Interviewer: What is the target?

Designer: A putative quinol monooxygenase from Vibrio, possibly just one domain of it. Our binder is a nanobody.

Interviewer: These are the sequences, each numbered sequentially along its chain.

Target: MSKVILQGHILVPDNDLEAVTQALVVHKELTLEEPGCIVFRVSQSSLQPNRFEVYEEFTSREAFEAHQQRVKTSE

Starting nanobody: QVQLVESGGGLVQPRGSLRLSCAASGFTSKIDTVSWYRQAPGKEREMVSTINYVRDRTNYSDSVKGRFTISRDNAKNTVYLHMNSLKPEDTAVYYCNAQYLLGDPWGQGTQVTVSS

In silico complex, binder last:
């Protein structure tokens, strides 16, 4: 099966926290609009506010690569 | 924040049907995705179905395509999983998960057992 699953976390410096949190909301919305996105979860840790857990599923490697290209060009 | 309660599980014969409900309460207007997952004993939790509120786009795992349907009733803040043609391998605890802003609450789970 060609479904792509990614799992990880990001650590955001305290000075960047507000800006990155707002950007992640927009990033999530845009990702959910992509036809090949099955799941896009991002959760801020309640114990470590600068840590975000990320879990993603895409229908195919091609869908995941299209997602990465969109992210790169929209920064 | 958002709280989720699953219901509708139970014991059912093979090839039978069940409808699971995931009722949401709290700040439900912020929910953007609801998913159903399941976990059988000794197995990893797996995605079963998801509904993306942005375009009402649905997705299903290959193991349930054509047999399960996810739907939502926005007026009741409830998402349903309609399960048909049930098989013994569908036996699991079914969990719903909601995504809203940067939160992802989970329900407590509801047991589905398919056995003759």
């Amino acid at each position: 099966m060609s479904k792509v699953i990614l799992q990880g976390h990001i650590l955001v410096p305290d000075n960047d926290l507000e800006a990155v949190t707002q950007a992640l909301v927009v990033h999530k919305e845009l990702t959910l609009e992509e036809p090949g996105c099955i799941v896009f979860r991002v959760s801020q840790s309640s114990l470590q506010p600068n840590r975000f857990e990320v879990y993603e599923e895409f229908t195919s490697r091609e869908a995941f690569e299209a997602h990465q290209q969109r992210v790169k060009t929209s920064e | 924040q958002v709280q989720l309660v699953e219901s509708g599980g139970g014991l059912v014969q093979p090839r039978g049907s069940l409808r699971l409900s995931c009722a949401a309460s709290g700040f439900t207007s912020k929910i953007d995705t609801v998913s159903w997952y399941r976990q059988a004993p000794g197995k990893e939790r797996e995605m079963v179905s998801t509904i993306n509120y942005v375009r009402d786009r649905t997705n299903y795992s290959d193991s349930v395509k054509g047999r399960f349907t996810i739907s939502r009733d926005n007026a009741k803040n409830t998402v349903y999983l309609h399960m048909n043609s049930l098989k013994p391998e569908d036996t699991a605890v079914y969990y719903c998960n909601a995504q809203y802003l940067l939160g992802d609450p989970w329900g407590q789970g509801t047991q589905v057992t398919v056995s003759s």

Where is the site?

Designer: It spans a helix, nearby strands and connecting loops, although the starting nanobody has no reliable placement. Structures and outcomes are computed rather than measured, with each mutation's effect inferred from the predicted interface. Each design is compared with the parent, the best so far.

Interviewer: What does p.Asn52Arg + p.Val54Ile do in CDR2?

Designer: It ranks about level with the start, which remains the parent. Neither settles into a trustworthy pose, so there are no contacts to interpret.

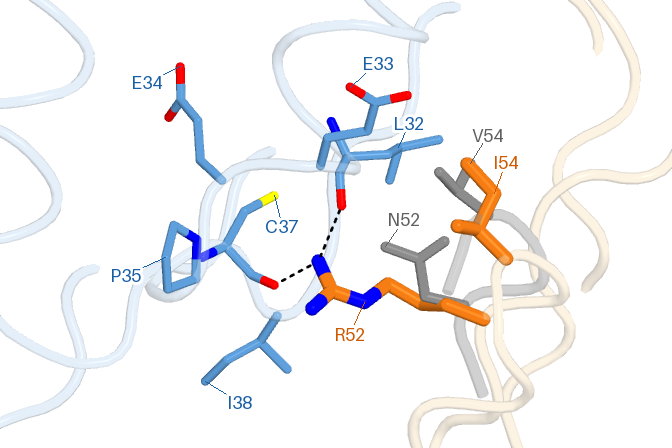
The p.Asn52Arg + p.Val54Ile site near target Leu32, Glu33 and Ile38, with old side chains gray, new ones orange and target residues blue. These views use one predicted model apiece and draw its polar contacts as dashes; the text follows the consensus of the predictions, so the two can differ.

Interviewer: And p.Val54Ile + p.Gly103Phe?

Designer: That ranks higher and becomes the parent. A pose emerges, with Ile54 against target Leu32 and Glu33, and Phe103 in CDR3 grazing target Val42 and Ser43. Replacing flexible glycine may steady the loop, but neither mutation is tested alone.

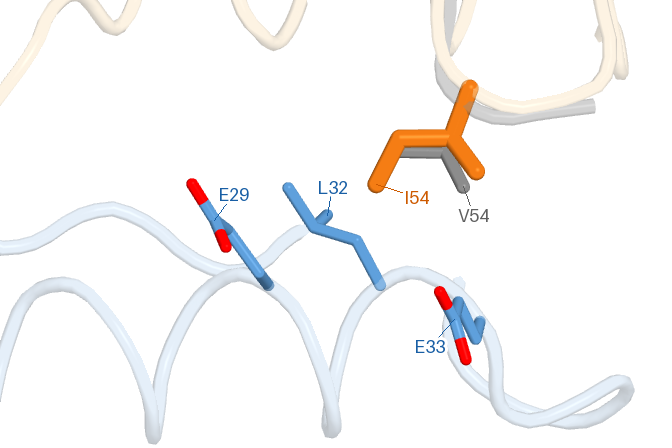
The p.Val54Ile site with target Glu29, Leu32 and Glu33.

Interviewer: What about p.Leu102Val in CDR3?

Designer: It ranks far higher and is carried forward. Valine gives up leucine's contacts with target Leu24 and Val25, but keeps Thr21, Val42, Phe52 and the backbone hydrogen bond to Gln44. Short, beta-branched side chains favor extended backbones, which plausibly suits pairing with this target strand.

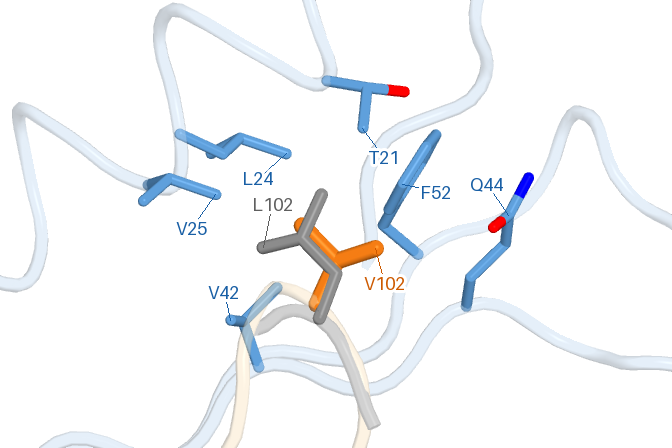
The p.Leu102Val site with target Thr21, Leu24, Val25, Val42, Gln44 and Phe52.

Interviewer: How does p.Leu101Glu + p.Val102Met fare?

Designer: Lower than the parent. Methionine reaches target Leu24 and Val25 but leaves Thr21. Glu101 keeps the backbone hydrogen bond to target Lys28 without forming a salt bridge, while binder Gln99 loses its bond to that lysine. Either mutation could be responsible.

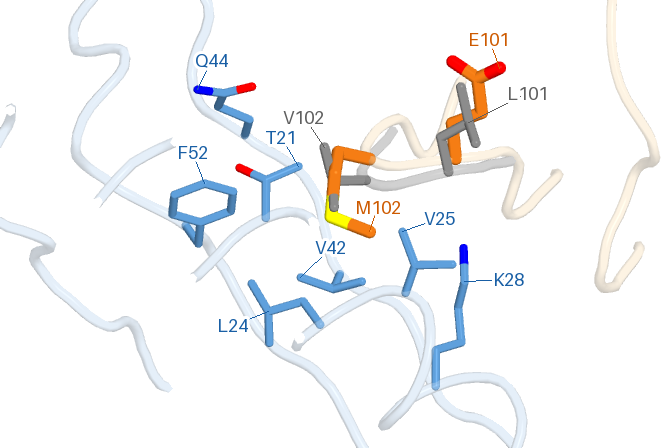
The p.Leu101Glu + p.Val102Met sites with target Leu24, Val25, Lys28 and Val42.

Interviewer: Take p.Asn59Gln + p.Tyr100Phe.

Designer: The design ranks far lower and no longer has a dependable pose. In the parent, Asn59 in CDR2 rests on target Ile38, and Tyr100 in CDR3 only brushes target Lys28. Those contacts don't explain so large a fall.

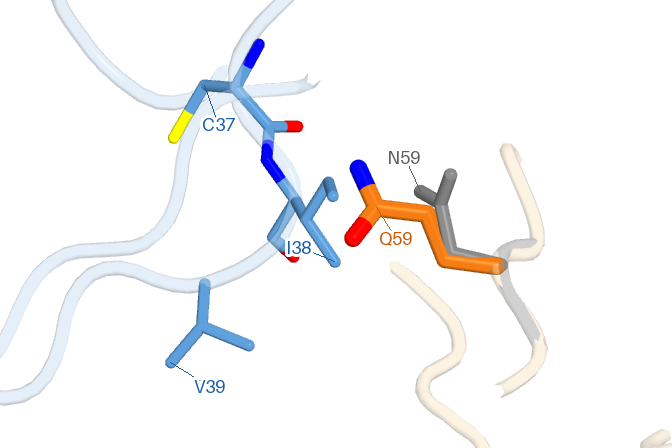
The p.Asn59Gln variant laid onto the parent's pose, with target Cys37, Ile38 and Val39.

Interviewer: What comes of p.Thr50Val + p.Tyr53Phe in CDR2?

Designer: A higher rank, and a new parent. Val50 sits on target Ile38 as threonine did, and swapping a hydroxyl for a methyl may suit that nonpolar neighbor. Neither residue at 53 makes steady contact. Elsewhere, binder Arg55, Gln99 and Leu101 gain packing on target Glu33, Val42 and Val25 respectively, and binder Asp32 no longer lies near the like-charged target Glu29. The pair shares the credit.

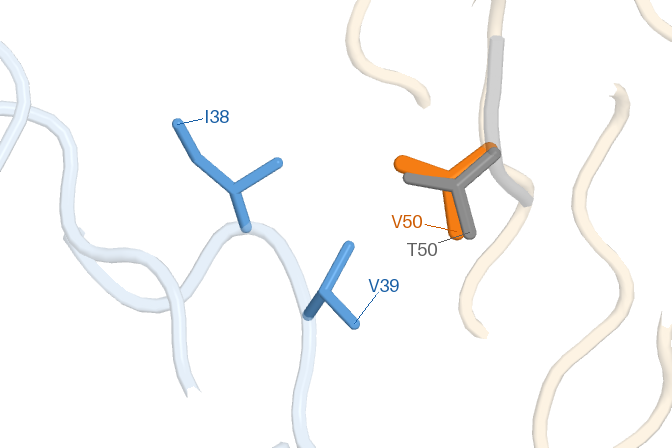
The p.Thr50Val site with target Ile38 and Val39.

Interviewer: And p.Tyr100Ile + p.Leu101Phe?

Designer: The rank is much the same, so the parent stays. Ile100 skims target Lys28 as tyrosine did, and Phe101 adds target Thr21 to its Val25 contact. That gain may be offset as binder Asp32 nears target Glu29 again and Val50 leaves target Ile38.

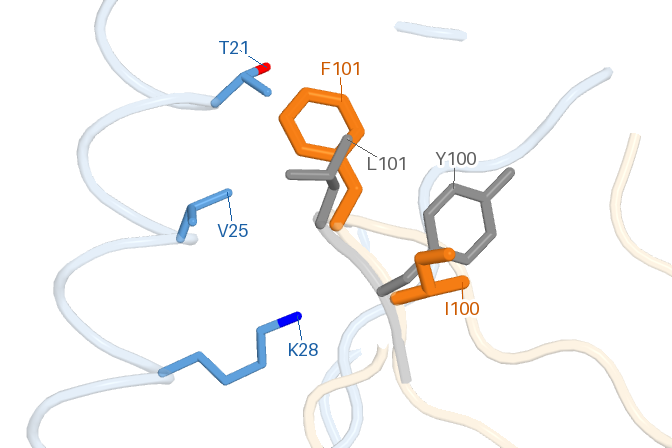
The p.Tyr100Ile + p.Leu101Phe sites with target Thr21, Val25 and Lys28.

Interviewer: What happens with p.Val102Leu?

Designer: This reversal ranks lower. Leucine regains target Leu24 and Val25, but binder Gln99 and Leu101 lose their packing on target Val42 and Val25, and binder Arg57 loses a hydrogen bond to target Cys37. The longer side chain seems to gain contacts at the expense of the overall fit.

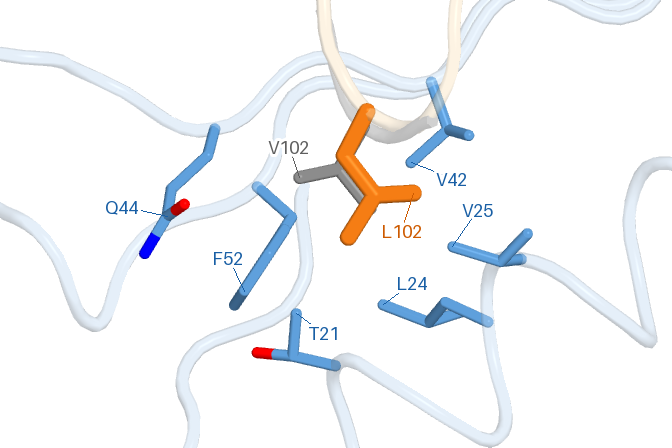
The p.Val102Leu site with target Thr21, Leu24, Val25, Val42, Gln44 and Phe52.

Interviewer: And p.Val102Leu + p.Phe103Arg?

Designer: It also ranks below the parent. Phe103's backbone hydrogen bond with target Val42 goes, and arginine only grazes Val42 and Ser43. Since Leu102 lowers the rank by itself, arginine's share is unclear.

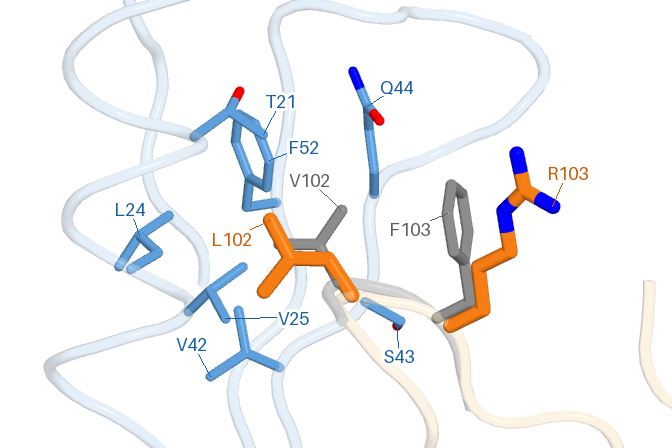
The p.Val102Leu + p.Phe103Arg sites with target Val42, Ser43, Gln44 and Phe52.

Interviewer: Where does p.Asn59Ile + p.Phe103Lys land?

Designer: Far lower. Ile59 still touches target Ile38, but Lys103 lacks the backbone bond to target Val42, and binder Arg57 trades a bond to target Leu32 for one to Pro35. Weaker strand pairing is a plausible cause, though the mutations can't be separated.

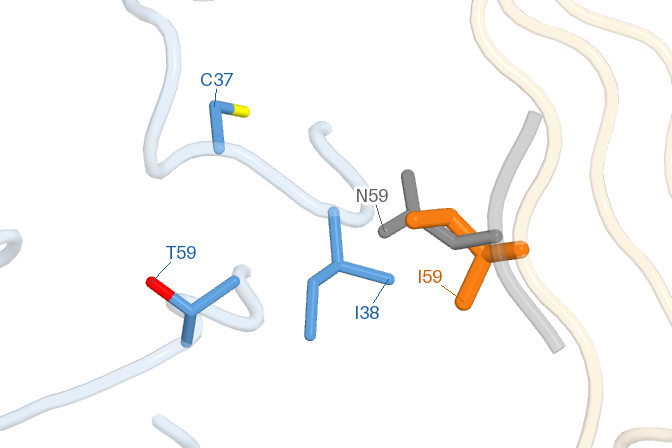
The p.Asn59Ile site with target Cys37, Ile38 and Thr59.

Interviewer: What about p.Asp32Leu + p.Phe103Leu?

Designer: The rank falls far below the parent's. Leucine at 32, in CDR1, lies against target Lys28, Glu29 and Leu32, but cannot make aspartate's salt bridge to Lys28. Leu103 loses the backbone bond to target Val42, and binder Gln99 and Val102 stop packing there. Both the lost charge pair and the looser CDR3 could matter.

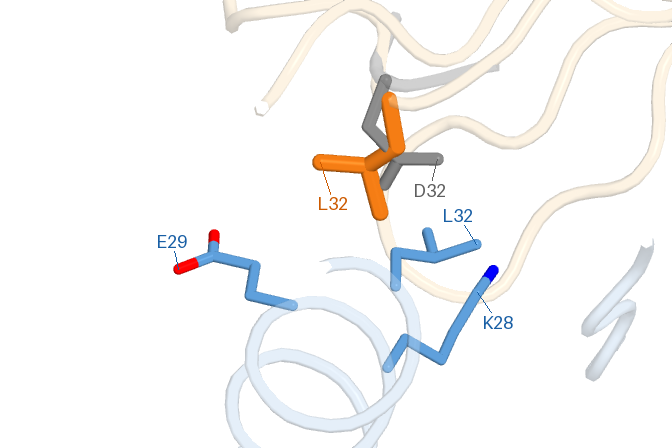
The p.Asp32Leu site with target Lys28, Glu29 and Leu32.

Interviewer: And p.Asn97Leu in CDR3?

Designer: It ranks about even, and isn't kept. Leucine packs against target Arg41, which asparagine hardly reaches, while binder Arg55 loses target Glu33. The extra nonpolar contact brings no evident benefit.

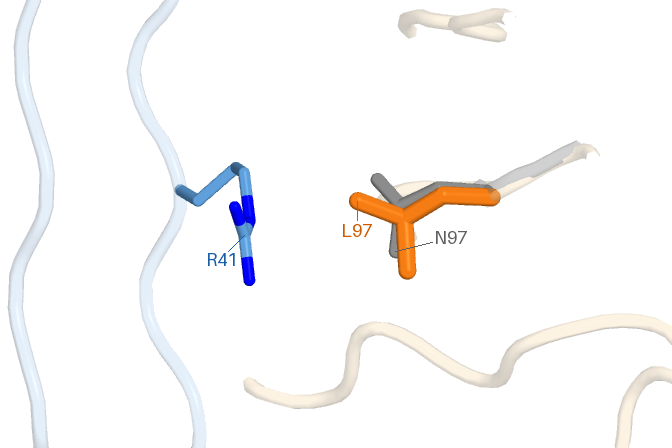
The p.Asn97Leu site with target Arg41.

Interviewer: How about p.Arg57Lys in CDR2?

Designer: The rank barely moves, and the parent stands. Arginine hydrogen-bonds to the backbone of target Leu32, Glu34 and Cys37 and rests on Pro35, whereas lysine holds no steady contact. Binder Arg55 picks up target Leu32 and Pro35, perhaps compensating, so those bonds look dispensable.

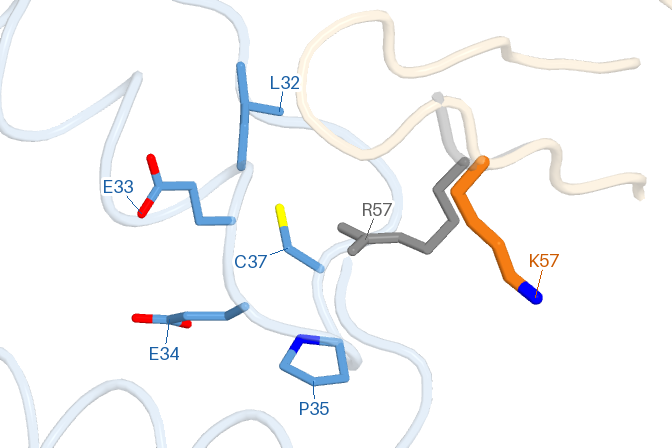
The p.Arg57Lys site with target Leu32, Glu34, Pro35 and Cys37.

Interviewer: What does p.Val102Tyr do?

Designer: It ranks far lower. Tyrosine keeps the backbone bond to target Gln44 and touches Thr21 and Phe52, but loses Val42. Binder Arg55, Arg57 and Gln99 each lose a contact too. The ring is probably too bulky, consistent with leucine also trailing valine.

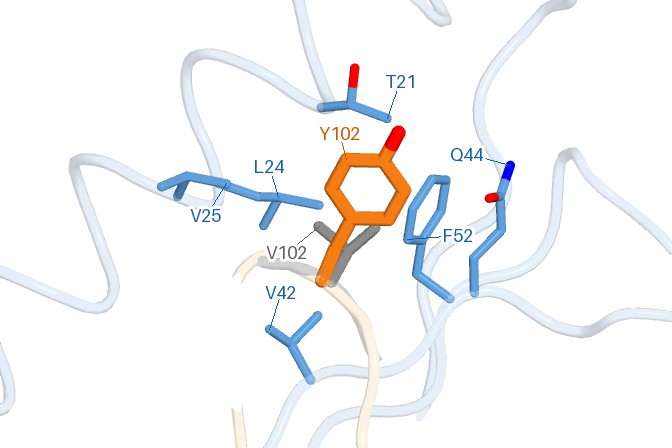
The p.Val102Tyr site with target Thr21, Val42, Gln44 and Phe52.

Interviewer: And p.Asn59Asp?

Designer: That design ranks lower. Aspartate still rests on target Ile38, but binder Val50 and Gln99 lose target Ile38 and Val42, and Arg57's bond shifts from target Leu32 to Pro35. A charge beside nonpolar Ile38 may be unwelcome. The uncharged replacements also sit in lower-ranked designs, albeit with other mutations, so asparagine's particular shape and polarity may count.

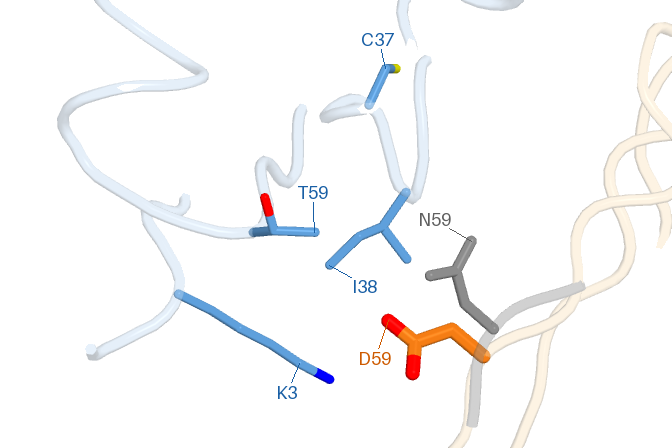
The p.Asn59Asp site with target Lys3, Cys37, Ile38 and Thr59.

Interviewer: What about p.Leu101Gly + p.Asp104Ile?

Designer: It ranks far lower. Glycine keeps the backbone bond to target Lys28 but has no side chain to cover Val25. Ile104 touches target Arg41 and Ser43, yet cannot make aspartate's hydrogen bond to Ser43. Binder Asp32 also nears target Glu29, and a new salt bridge from binder Lys30 to Glu29 doesn't rescue the design. Either mutation may loosen CDR3.

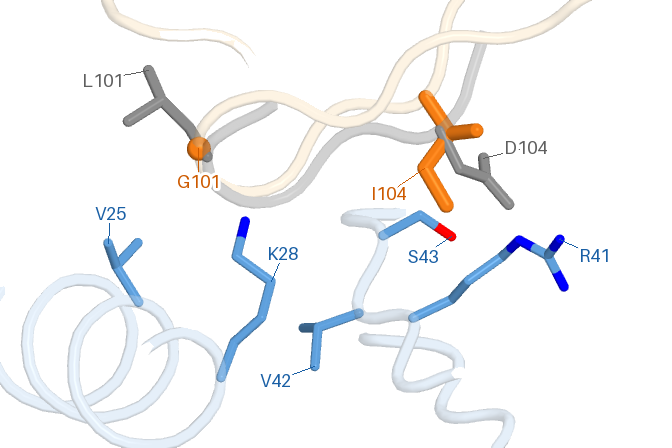
The p.Leu101Gly + p.Asp104Ile sites with target Val25, Lys28, Arg41 and Ser43.

Interviewer: Which design is best overall?

Designer: The one carrying p.Thr50Val + p.Tyr53Phe + p.Val54Ile + p.Leu102Val + p.Gly103Phe. It ranks far higher than the start, with a moderately confident predicted interface. Whether it really binds is unknown.

Its sequence: QVQLVESGGGLVQPRGSLRLSCAASGFTSKIDTVSWYRQAPGKEREMVSVINFIRDRTNYSDSVKGRFTISRDNAKNTVYLHMNSLKPEDTAVYYCNAQYLVFDPWGQGTQVTVSS

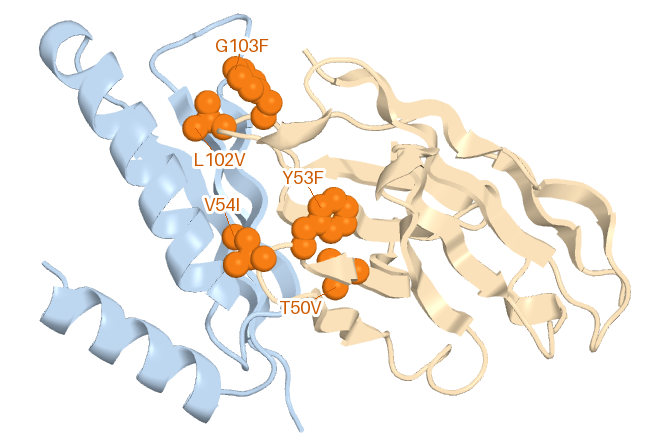
The whole final complex, with the target pale blue, the binder pale orange and side chains that differ from the start as orange spheres.

Interviewer: So what does this target want from a binder?

Designer: The predictions favor a CDR3 that pairs backbone to backbone with target Val42 and Gln44. The clearest preference is for small, branched valine at binder 102, against target Thr21, Val42 and Phe52. Around it, the best design has Phe103 making the Val42 backbone bond, nonpolar Leu101 on target Val25, polar Gln99 bonding to target Lys28 and Val42, and Asp104 bonding to target Ser43.

Outside CDR3, they favor binder Asp32 paired with target Lys28 but clear of Glu29, nonpolar Ile54 against target Leu32, and Val50 with neutral Asn59 on target Ile38. Much of that rests on paired mutations, so it is less certain. Binder positions 57 and 97 tolerate the replacements tried.

The predictions argue against bulkier residues at 102 and aspartate at 59 and, more tentatively, against replacing Phe103 or stripping away polar partners for target Lys28 and Ser43. Extra contact alone does not earn a higher rank.